# Fitting a minibinder to the strands of a cupin

A tyrosine on one strand of this target offers a partner two things at once: an aromatic ring to lean on and a backbone to hydrogen-bond with. The target is a cupin domain-containing protein from Paracoccaceae, and its partner here is a 70-residue minibinder. All structures and binding effects below are computed predictions rather than laboratory measurements.

Target sequence: MTRMTTTITAIAMACLTVGAATGSEEETVTMLLNQTLAGMNGKEVNMVQVDVPAGFETERHLHPGHMFMYVLDGAVEIEVEGLPTVQLAAGEAVYEIPGIPMVGRNLSTTEGATLLIFALGDVGAPLELPAPE

Starting binder: MTELEKIKAYLEKEMEDTTKELLKQAEEQLKEKGKGSQIVFSEKQVKLIKKLAILTFMLAEVKEEIEEEQ

Here is the predicted structure of the unmutated complex.
Amino acid sequence: MTRMTTTITAIAMACLTVGAATGSEEETVTMLLNQTLAGMNGKEVNMVQVDVPAGFETERHLHPGHMFMYVLDGAVEIEVEGLPTVQLAAGEAVYEIPGIPMVGRNLSTTEGATLLIFALGDVGAPLELPAPE
Amino acid sequence: MTELEKIKAYLEKEMEDTTKELLKQAEEQLKEKGKGSQIVFSEKQVKLIKKLAILTFMLAEVKEEIEEEQ
Repeated sequence: MTRMTTTITAIAMACLTVGAATGSEEETVTMLLNQTLAGMNGKEVNMVQVDVPAGFETERHLHPGHMFMYVLDGAVEIEVEGLPTVQLAAGEAVYEIPGIPMVGRNLSTTEGATLLIFALGDVGAPLELPAPE
Repeated sequence: MTELEKIKAYLEKEMEDTTKELLKQAEEQLKEKGKGSQIVFSEKQVKLIKKLAILTFMLAEVKEEIEEEQ
């Protein structure tokens, strides 16, 4: 009777629960790429993933650079001052003019949203600033 | 120049060209509609944004591979 018993194979999965950005009441911002654009002197792109919790609303802010935003999953509402509010679902995208105060929100009470954002701006400029009163 | 460095240069150029095209299209639409308009992109323009996303992940991976080899 051979007892080549493999007893330890079932335990390796316990460490995998740590990576979930779950139930956070704050956005999670992940920098994916920073890239200087050689043919656009002094410009860079920042690609950012933003995970927006259910019910989350940003502070009032503005972006110094050009913003190209794509909804990867879920839905969001974008309120830019002086413009009609826009609702975007997964697969939709918007361009936002630099320097205009805005608020973003996830109106779902149960589901998060995932955004991909391409920010084109001056090298080293912040991605967002508090909006002046 | 290594093969990875050649690929990196290609992806950098493609990213720049795609970014310029998107900005050009956005500026043209604002010119037609006035600067008070928010631009919701057409299906064709969304394809360019998806291309940027693909280029971003590829470029990030290639840059990481080059750094690990140094």

The binder's two helices rest on the target's strands, while a short binder strand pairs with that tyrosine, Tyr95. Each mutant is built from and compared with the template, the best design so far. Substitutions are always in the binder, and the residues they touch belong to the target.

## 1. Leu23→Ala

Leu23, in the first helix, packs against target His66 and Phe68. Does Leu23→Ala disrupt the binder's association with the target?

Prediction: Yes, association is disrupted, and the template stays. Alanine only grazes target Phe68 and Leu120. A methyl group is probably too short to cover this ring-lined surface.

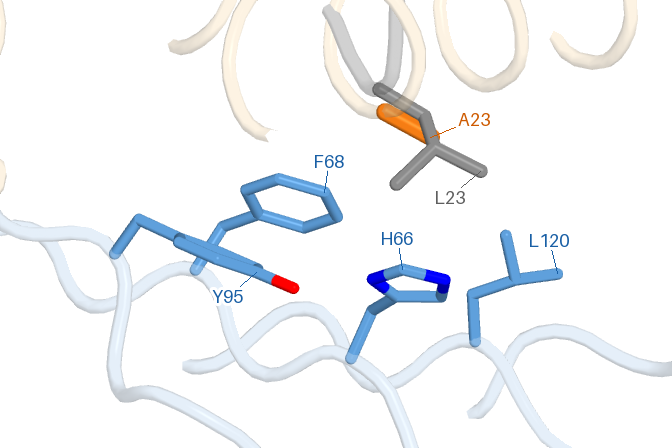
Leu23→Ala beside target His66, Phe68, Tyr95 and Leu120, with the old side chain gray, the new one orange and target residues blue. Here and below, any dashes link polar atoms that lie close in one sampled model; the text counts only contacts that most of the models share.

## 2. Ala26→Thr, Gln38→Phe, Val40→Gln, Lys63→Arg

Ala26 touches target Tyr95. On the binder's strand, Gln38 meets Leu83, Val86 and Val94, and Val40 brushes the surface nearby. Lys63, in the second helix, hydrogen-bonds to Asn34 and Gln35. If we introduce these substitutions, should we expect improvement?

Prediction: No, expect a decline. Thr26 and Arg63 add contacts, but Phe38 and Gln40 scarcely engage the target, and binder Ile39 loses its backbone bond to Tyr95. Loosened strand pairing may be the cost, though no single substitution can be blamed.

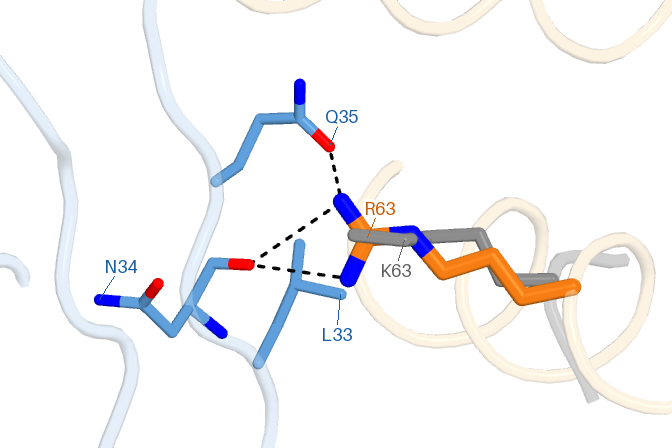
Lys63→Arg with target Leu33, Asn34 and Gln35.

## 3. Phe41→Leu

Phe41, just past the binder's strand, touches target Phe68, Ala93, Val94 and Tyr95, and shares a backbone bond with Ala93. Can you tell whether Phe41→Leu compromises binding?

Prediction: It doesn't; it strengthens binding, and this mutant becomes the template. Leucine gives up Phe68 but keeps the rest. Binder Ala26 now reaches Phe68, and binder Ser37 gains a backbone bond to target Ile97. The smaller side chain may let helix and strand settle better.

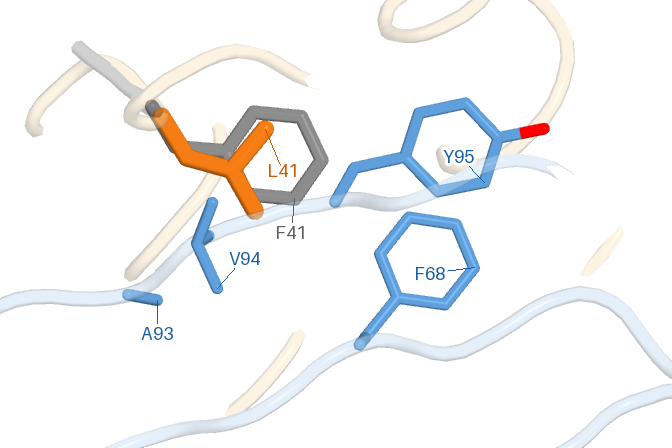
Phe41→Leu with target Phe68, Ala93, Val94 and Tyr95.

## 4. Glu16→Met

Glu16, in the first helix, lies against target loop residues Leu37 and Gly39 and hydrogen-bonds to the Gly39 backbone. In which direction does Glu16→Met push binding?

Prediction: Downward. Methionine keeps only a contact with Gly39, and the distant Ser37–Ile97 backbone bond also disappears. An exposed loop backbone probably suits a carboxylate better than a nonpolar chain.

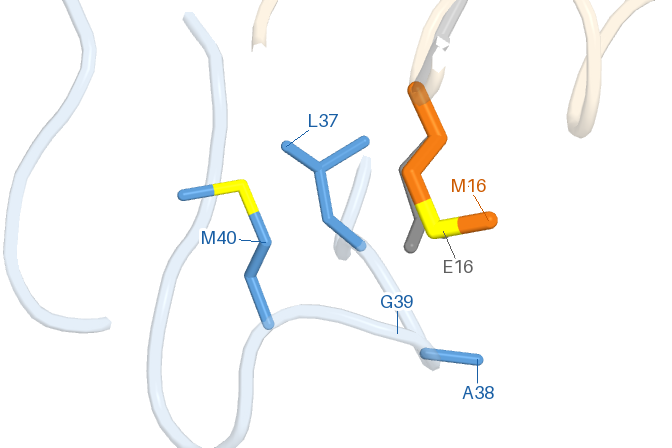
Glu16→Met with target Leu37, Ala38, Gly39 and Met40.

## 5. Glu68→Ser

Glu68, near the binder's end, just brushes target Arg3. What consequence does Glu68→Ser have for binding?

Prediction: Essentially none, so the template stays. Serine makes no lasting contact, which suggests that the fleeting approach of opposite charges contributes little.

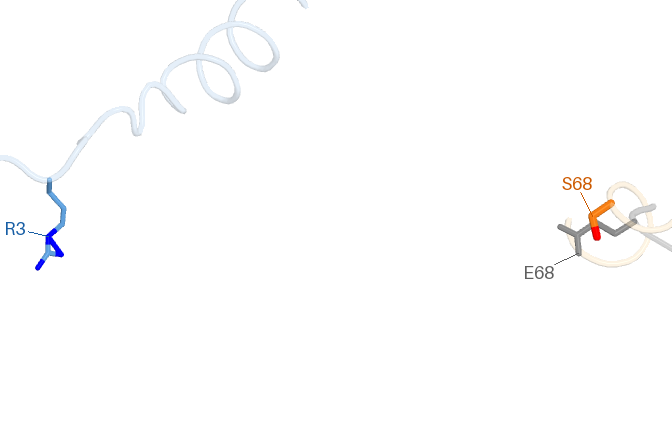
Glu68→Ser near target Arg3.

## 6. Glu16→Val, Thr19→Ile, Leu23→Phe, Ser37→Asn

Along the first helix, Glu16 holds the target's Gly39 loop, Thr19 touches Phe118 and Leu120, and Leu23 touches His66 and Tyr95. Loop residue Ser37 pairs with Ile97. Is complex formation favoured or disfavoured by these substitutions?

Prediction: Strongly disfavoured. Val16 cannot make the side-chain hydrogen bond, and Ile19 shifts to target Val45. Phe23 and Asn37 both touch more of the target, so extra contacts need not mean a better fit. The lost bond and a crowded helix face are plausible causes.

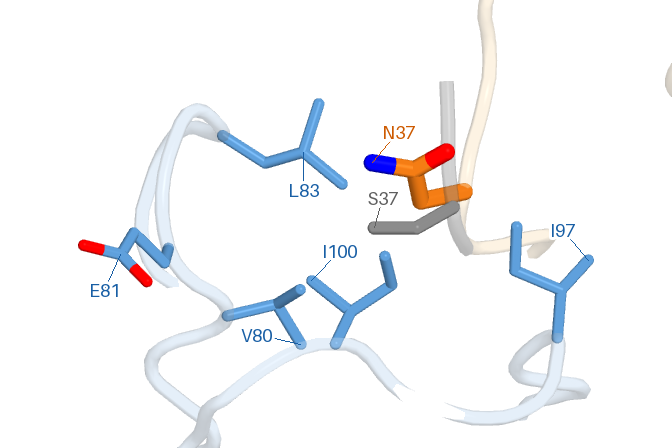
Ser37→Asn with target Val80, Glu81, Leu83, Ile97 and Ile100.

## 7. Ala26→Tyr, Leu41→Tyr, Val46→Gln, Thr56→Glu

Ala26 and Leu41 both touch target Tyr95. In the second helix, Val46 meets Tyr70, and Thr56 meets Leu32, Leu33 and Met47. Do these substitutions disrupt association?

Prediction: Yes, severely. The mutant has no reliable placement on the target, so its contacts cannot be read. Two added rings could crowd Tyr95, and Glu56 would put a charge against nonpolar side chains, but both explanations are conjecture.

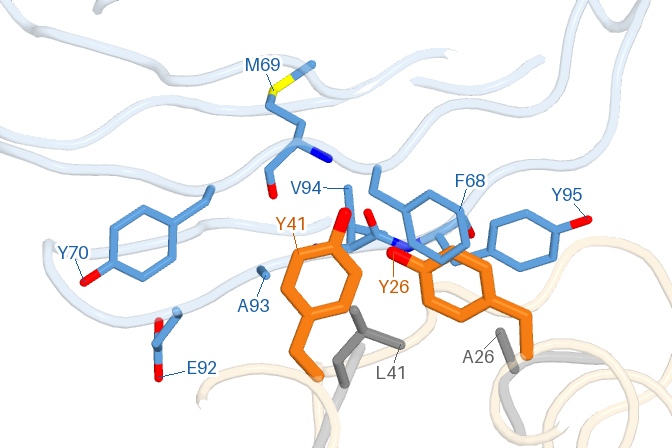
Leu41→Tyr and Ala26→Tyr, laid onto the template's pose, near target Phe68, Tyr70, Ala93, Val94 and Tyr95.

## 8. Leu23→His, Lys50→Ile, Phe57→Ile, Leu59→Met

Leu23 rests on target His66 and Tyr95. In the second helix, Lys50 touches Tyr70, Phe57 touches Leu32, and Leu59 touches Gln35. With these substitutions, should we expect the binder to improve?

Prediction: No, expect a steep decline. The modelled complex is too uncertain to reveal contacts. Polar histidine may be a poor replacement for a packed leucine, but any of the four could contribute.

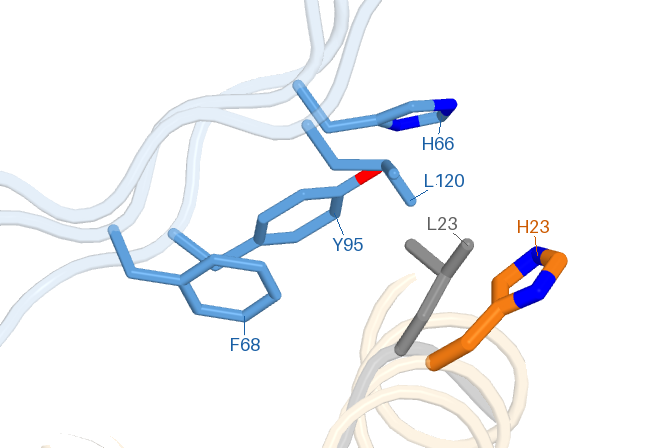
Leu23→His, laid onto the template's pose, near target His66, Phe68, Tyr95 and Leu120.

## 9. Ile39→Val

Ile39, on the binder's strand, lies against target Tyr95 and pairs with its backbone. Would you say Ile39→Val compromises binding?

Prediction: It doesn't; binding strengthens, giving a new template. Valine keeps both interactions, so the contacts do not explain the gain. It retains the branched shape that suits strands and may simply fit more easily with one carbon fewer.

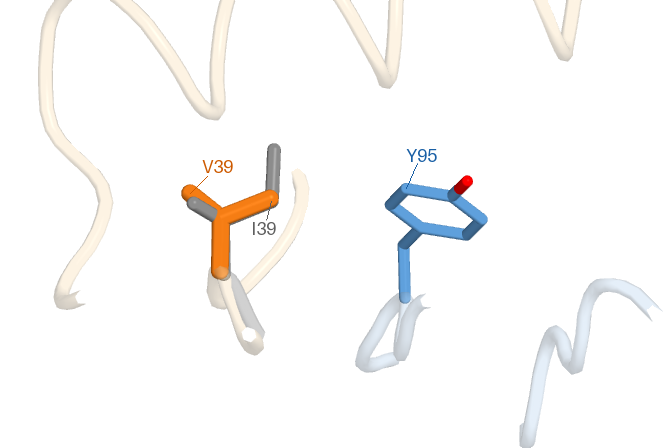
Ile39→Val against target Tyr95.

## 10. Leu30→Tyr

Leu30, late in the first helix, lightly touches target Tyr95 and Ile97. Which way does Leu30→Tyr push binding?

Prediction: Downward. Tyrosine packs against Ile97, but binder Ser37 loses its backbone bond there, along with its contacts to Ile97 and Ile100. The ring seems to displace the binder's own loop.

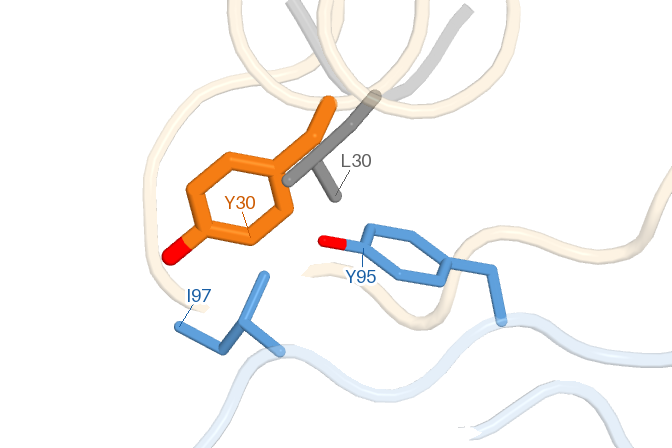
Leu30→Tyr with target Tyr95 and Ile97.

## 11. Lys35→Gly

Lys35, in the loop before the binder's strand, touches target Leu83. What does Lys35→Gly do to binding?

Prediction: Little or nothing, and the template stands. Glycine makes no steady contact, while binder Gln38 picks up Leu83, perhaps compensating.

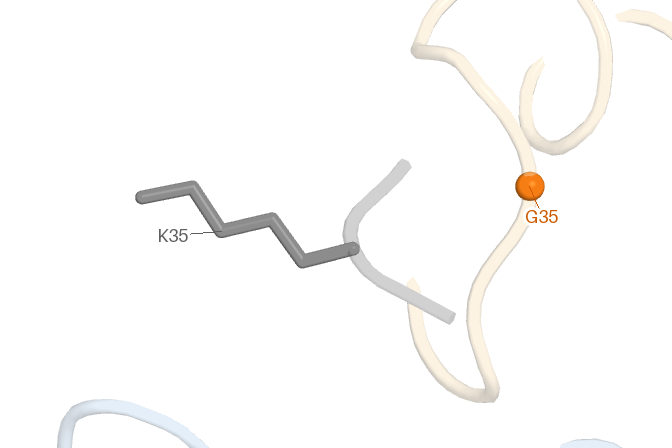
Lys35→Gly, with the old binder laid onto the new pose and no target residue near enough to draw.

## 12. Val46→Lys

Val46, early in the second helix, packs against target Tyr70. Is complex formation favoured or disfavoured by Val46→Lys?

Prediction: Neither; formation is about the same, and the mutant is set aside. Lysine keeps Tyr70, reaches Glu92 and Ala93, and hydrogen-bonds to the Gly91 backbone. The cost of immobilising a long, well-solvated side chain may offset these gains.

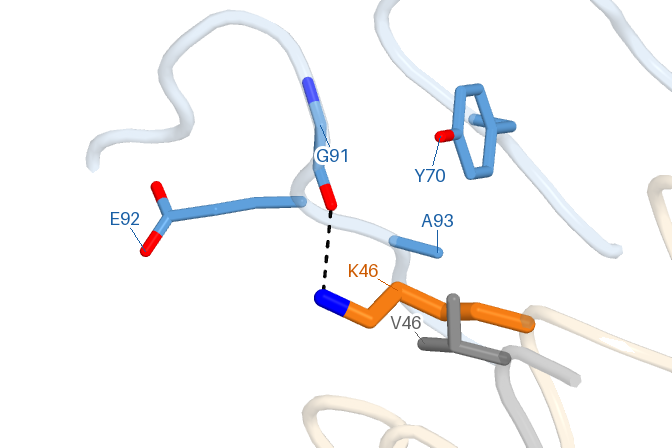
Val46→Lys with target Tyr70, Gly91, Glu92 and Ala93.

## 13. Gln38→Val, Ala53→Gly, Phe57→Tyr, Glu68→Asn

Gln38 touches target Val94 and Glu96, Ala53 grazes Met47 and Leu116, Phe57 rests on Leu32, and Glu68 has no steady partner. Do these substitutions disrupt association?

Prediction: No, association is largely unaffected, and the template remains. Val38 meets Val80, Leu83 and Glu96, Tyr57 only skims Leu32, and the other two change little. Either these positions are tolerant or small effects cancel.

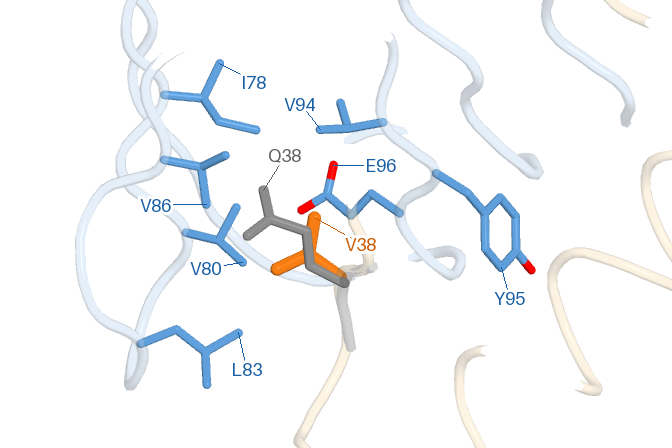
Gln38→Val among target Val80, Leu83, Val86, Val94 and Glu96.

## 14. Glu16→Ile, Leu23→Tyr, Ser37→Arg, Glu64→Val

Glu16 bonds to target Gly39, Leu23 touches His66 and Tyr95, Ser37 pairs with Ile97, and Glu64, in the second helix, touches Thr7. If we introduce this set, should we expect improvement?

Prediction: No, expect a large decline. Arg37 adds a hydrogen bond to the target's Glu81 backbone, but Ile16 loses Gly39, Tyr23 trades Tyr95 for Leu120, and Val64 loses contact. As in mutant 6, a nonpolar residue at 16 and a ring at 23 are suspects whose effects cannot be separated.

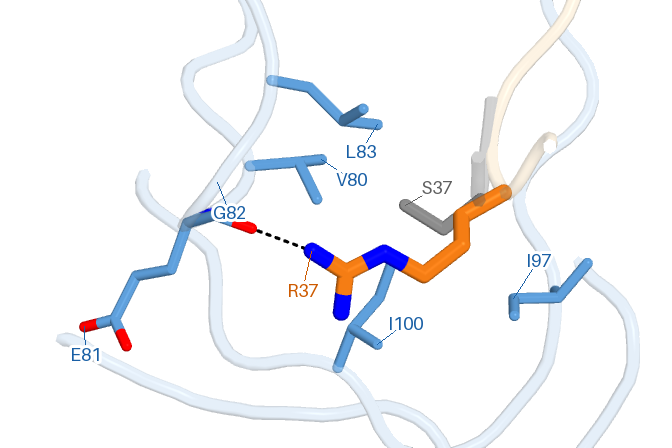
Ser37→Arg with target Val80, Glu81, Leu83, Ile97 and Ile100.

## 15. Gly36→Lys, Val46→Lys, Ala60→Arg, Glu65→Lys

Loop residue Gly36 has no steady partner. In the second helix, Val46 touches target Tyr70, Ala60 grazes Leu32, and Glu65 grazes Arg3. Can you tell whether these substitutions compromise binding?

Prediction: They don't; they strengthen it, and all four enter the template. Arg60 packs against Leu32 and hydrogen-bonds to its backbone. Lys46 repeats its contacts from mutant 12, Lys36 brushes Ile97, and Lys65 has no lasting partner. Since Lys46 alone is neutral, the gain probably needs the others; Arg60 is a plausible contributor but is never tested singly.

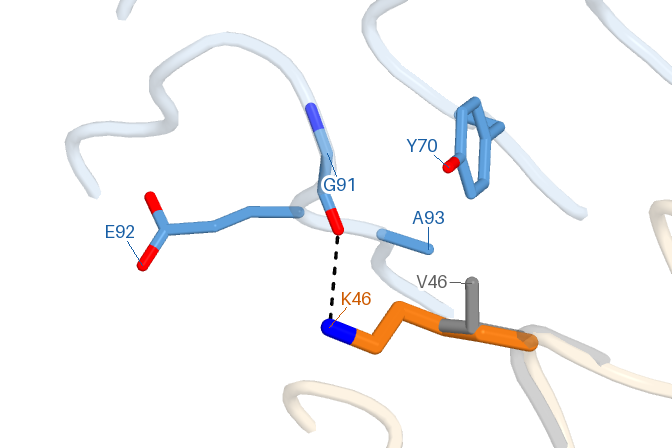
Val46→Lys beside target Tyr70, Gly91, Glu92 and Ala93.

## 16. Lys63→Val

Lys63 hydrogen-bonds to target Gln35. In which direction does Lys63→Val push binding?

Prediction: Nowhere; it stays about level, and the template is kept. Valine gives up the bond and touches target Ile8 instead. The bond may be dispensable, or the new contact may make up for it.

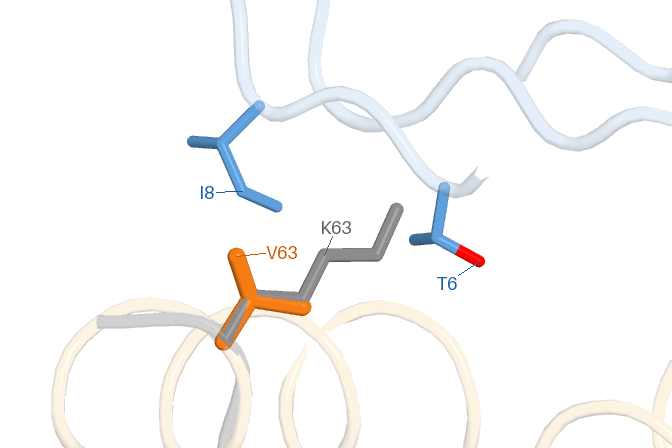
Lys63→Val near target Thr6 and Ile8, with the old binder laid onto the new pose.

## What the target asks of a binder

The best design is mutant 15, which carries Gly36→Lys, Ile39→Val, Phe41→Leu, Val46→Lys, Ala60→Arg and Glu65→Lys. It is predicted to bind far better than the starting design, with a confidently modelled interface.

Final binder: MTELEKIKAYLEKEMEDTTKELLKQAEEQLKEKGKKSQVVLSEKQKKLIKKLAILTFMLREVKEKIEEEQ

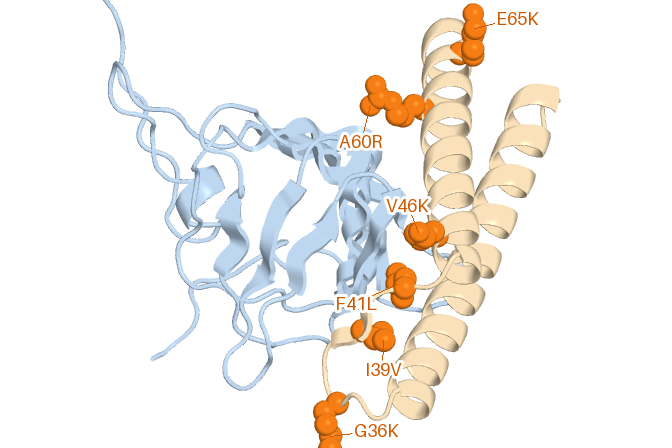
The final complex, with the target pale blue, the binder pale orange and side chains that differ from the start as orange spheres.

The predictions favour backbone pairing of binder positions 37, 39 and 41 with target Ile97, Tyr95 and Ala93, supported by modest nonpolar side chains: valine at 39 and leucine at 41. On the first helix, they favour leucine at 23 against target His66 and Tyr95, and glutamate at 16 to bond with the Gly39 backbone.

On the second helix, the best design places Thr56 against target Leu32, Leu33 and Met47, while Lys46 and Arg60 combine packing with bonds to the target's backbone, a benefit predicted only in combination with other substitutions. Binder positions 35, 63 and 68 appear tolerant.

The predictions argue against shrinking Leu23, making position 16 nonpolar or putting a bulky ring at 30. Rings at 23 and 26 and a charge at 56 also call for caution, though they appear only alongside other substitutions.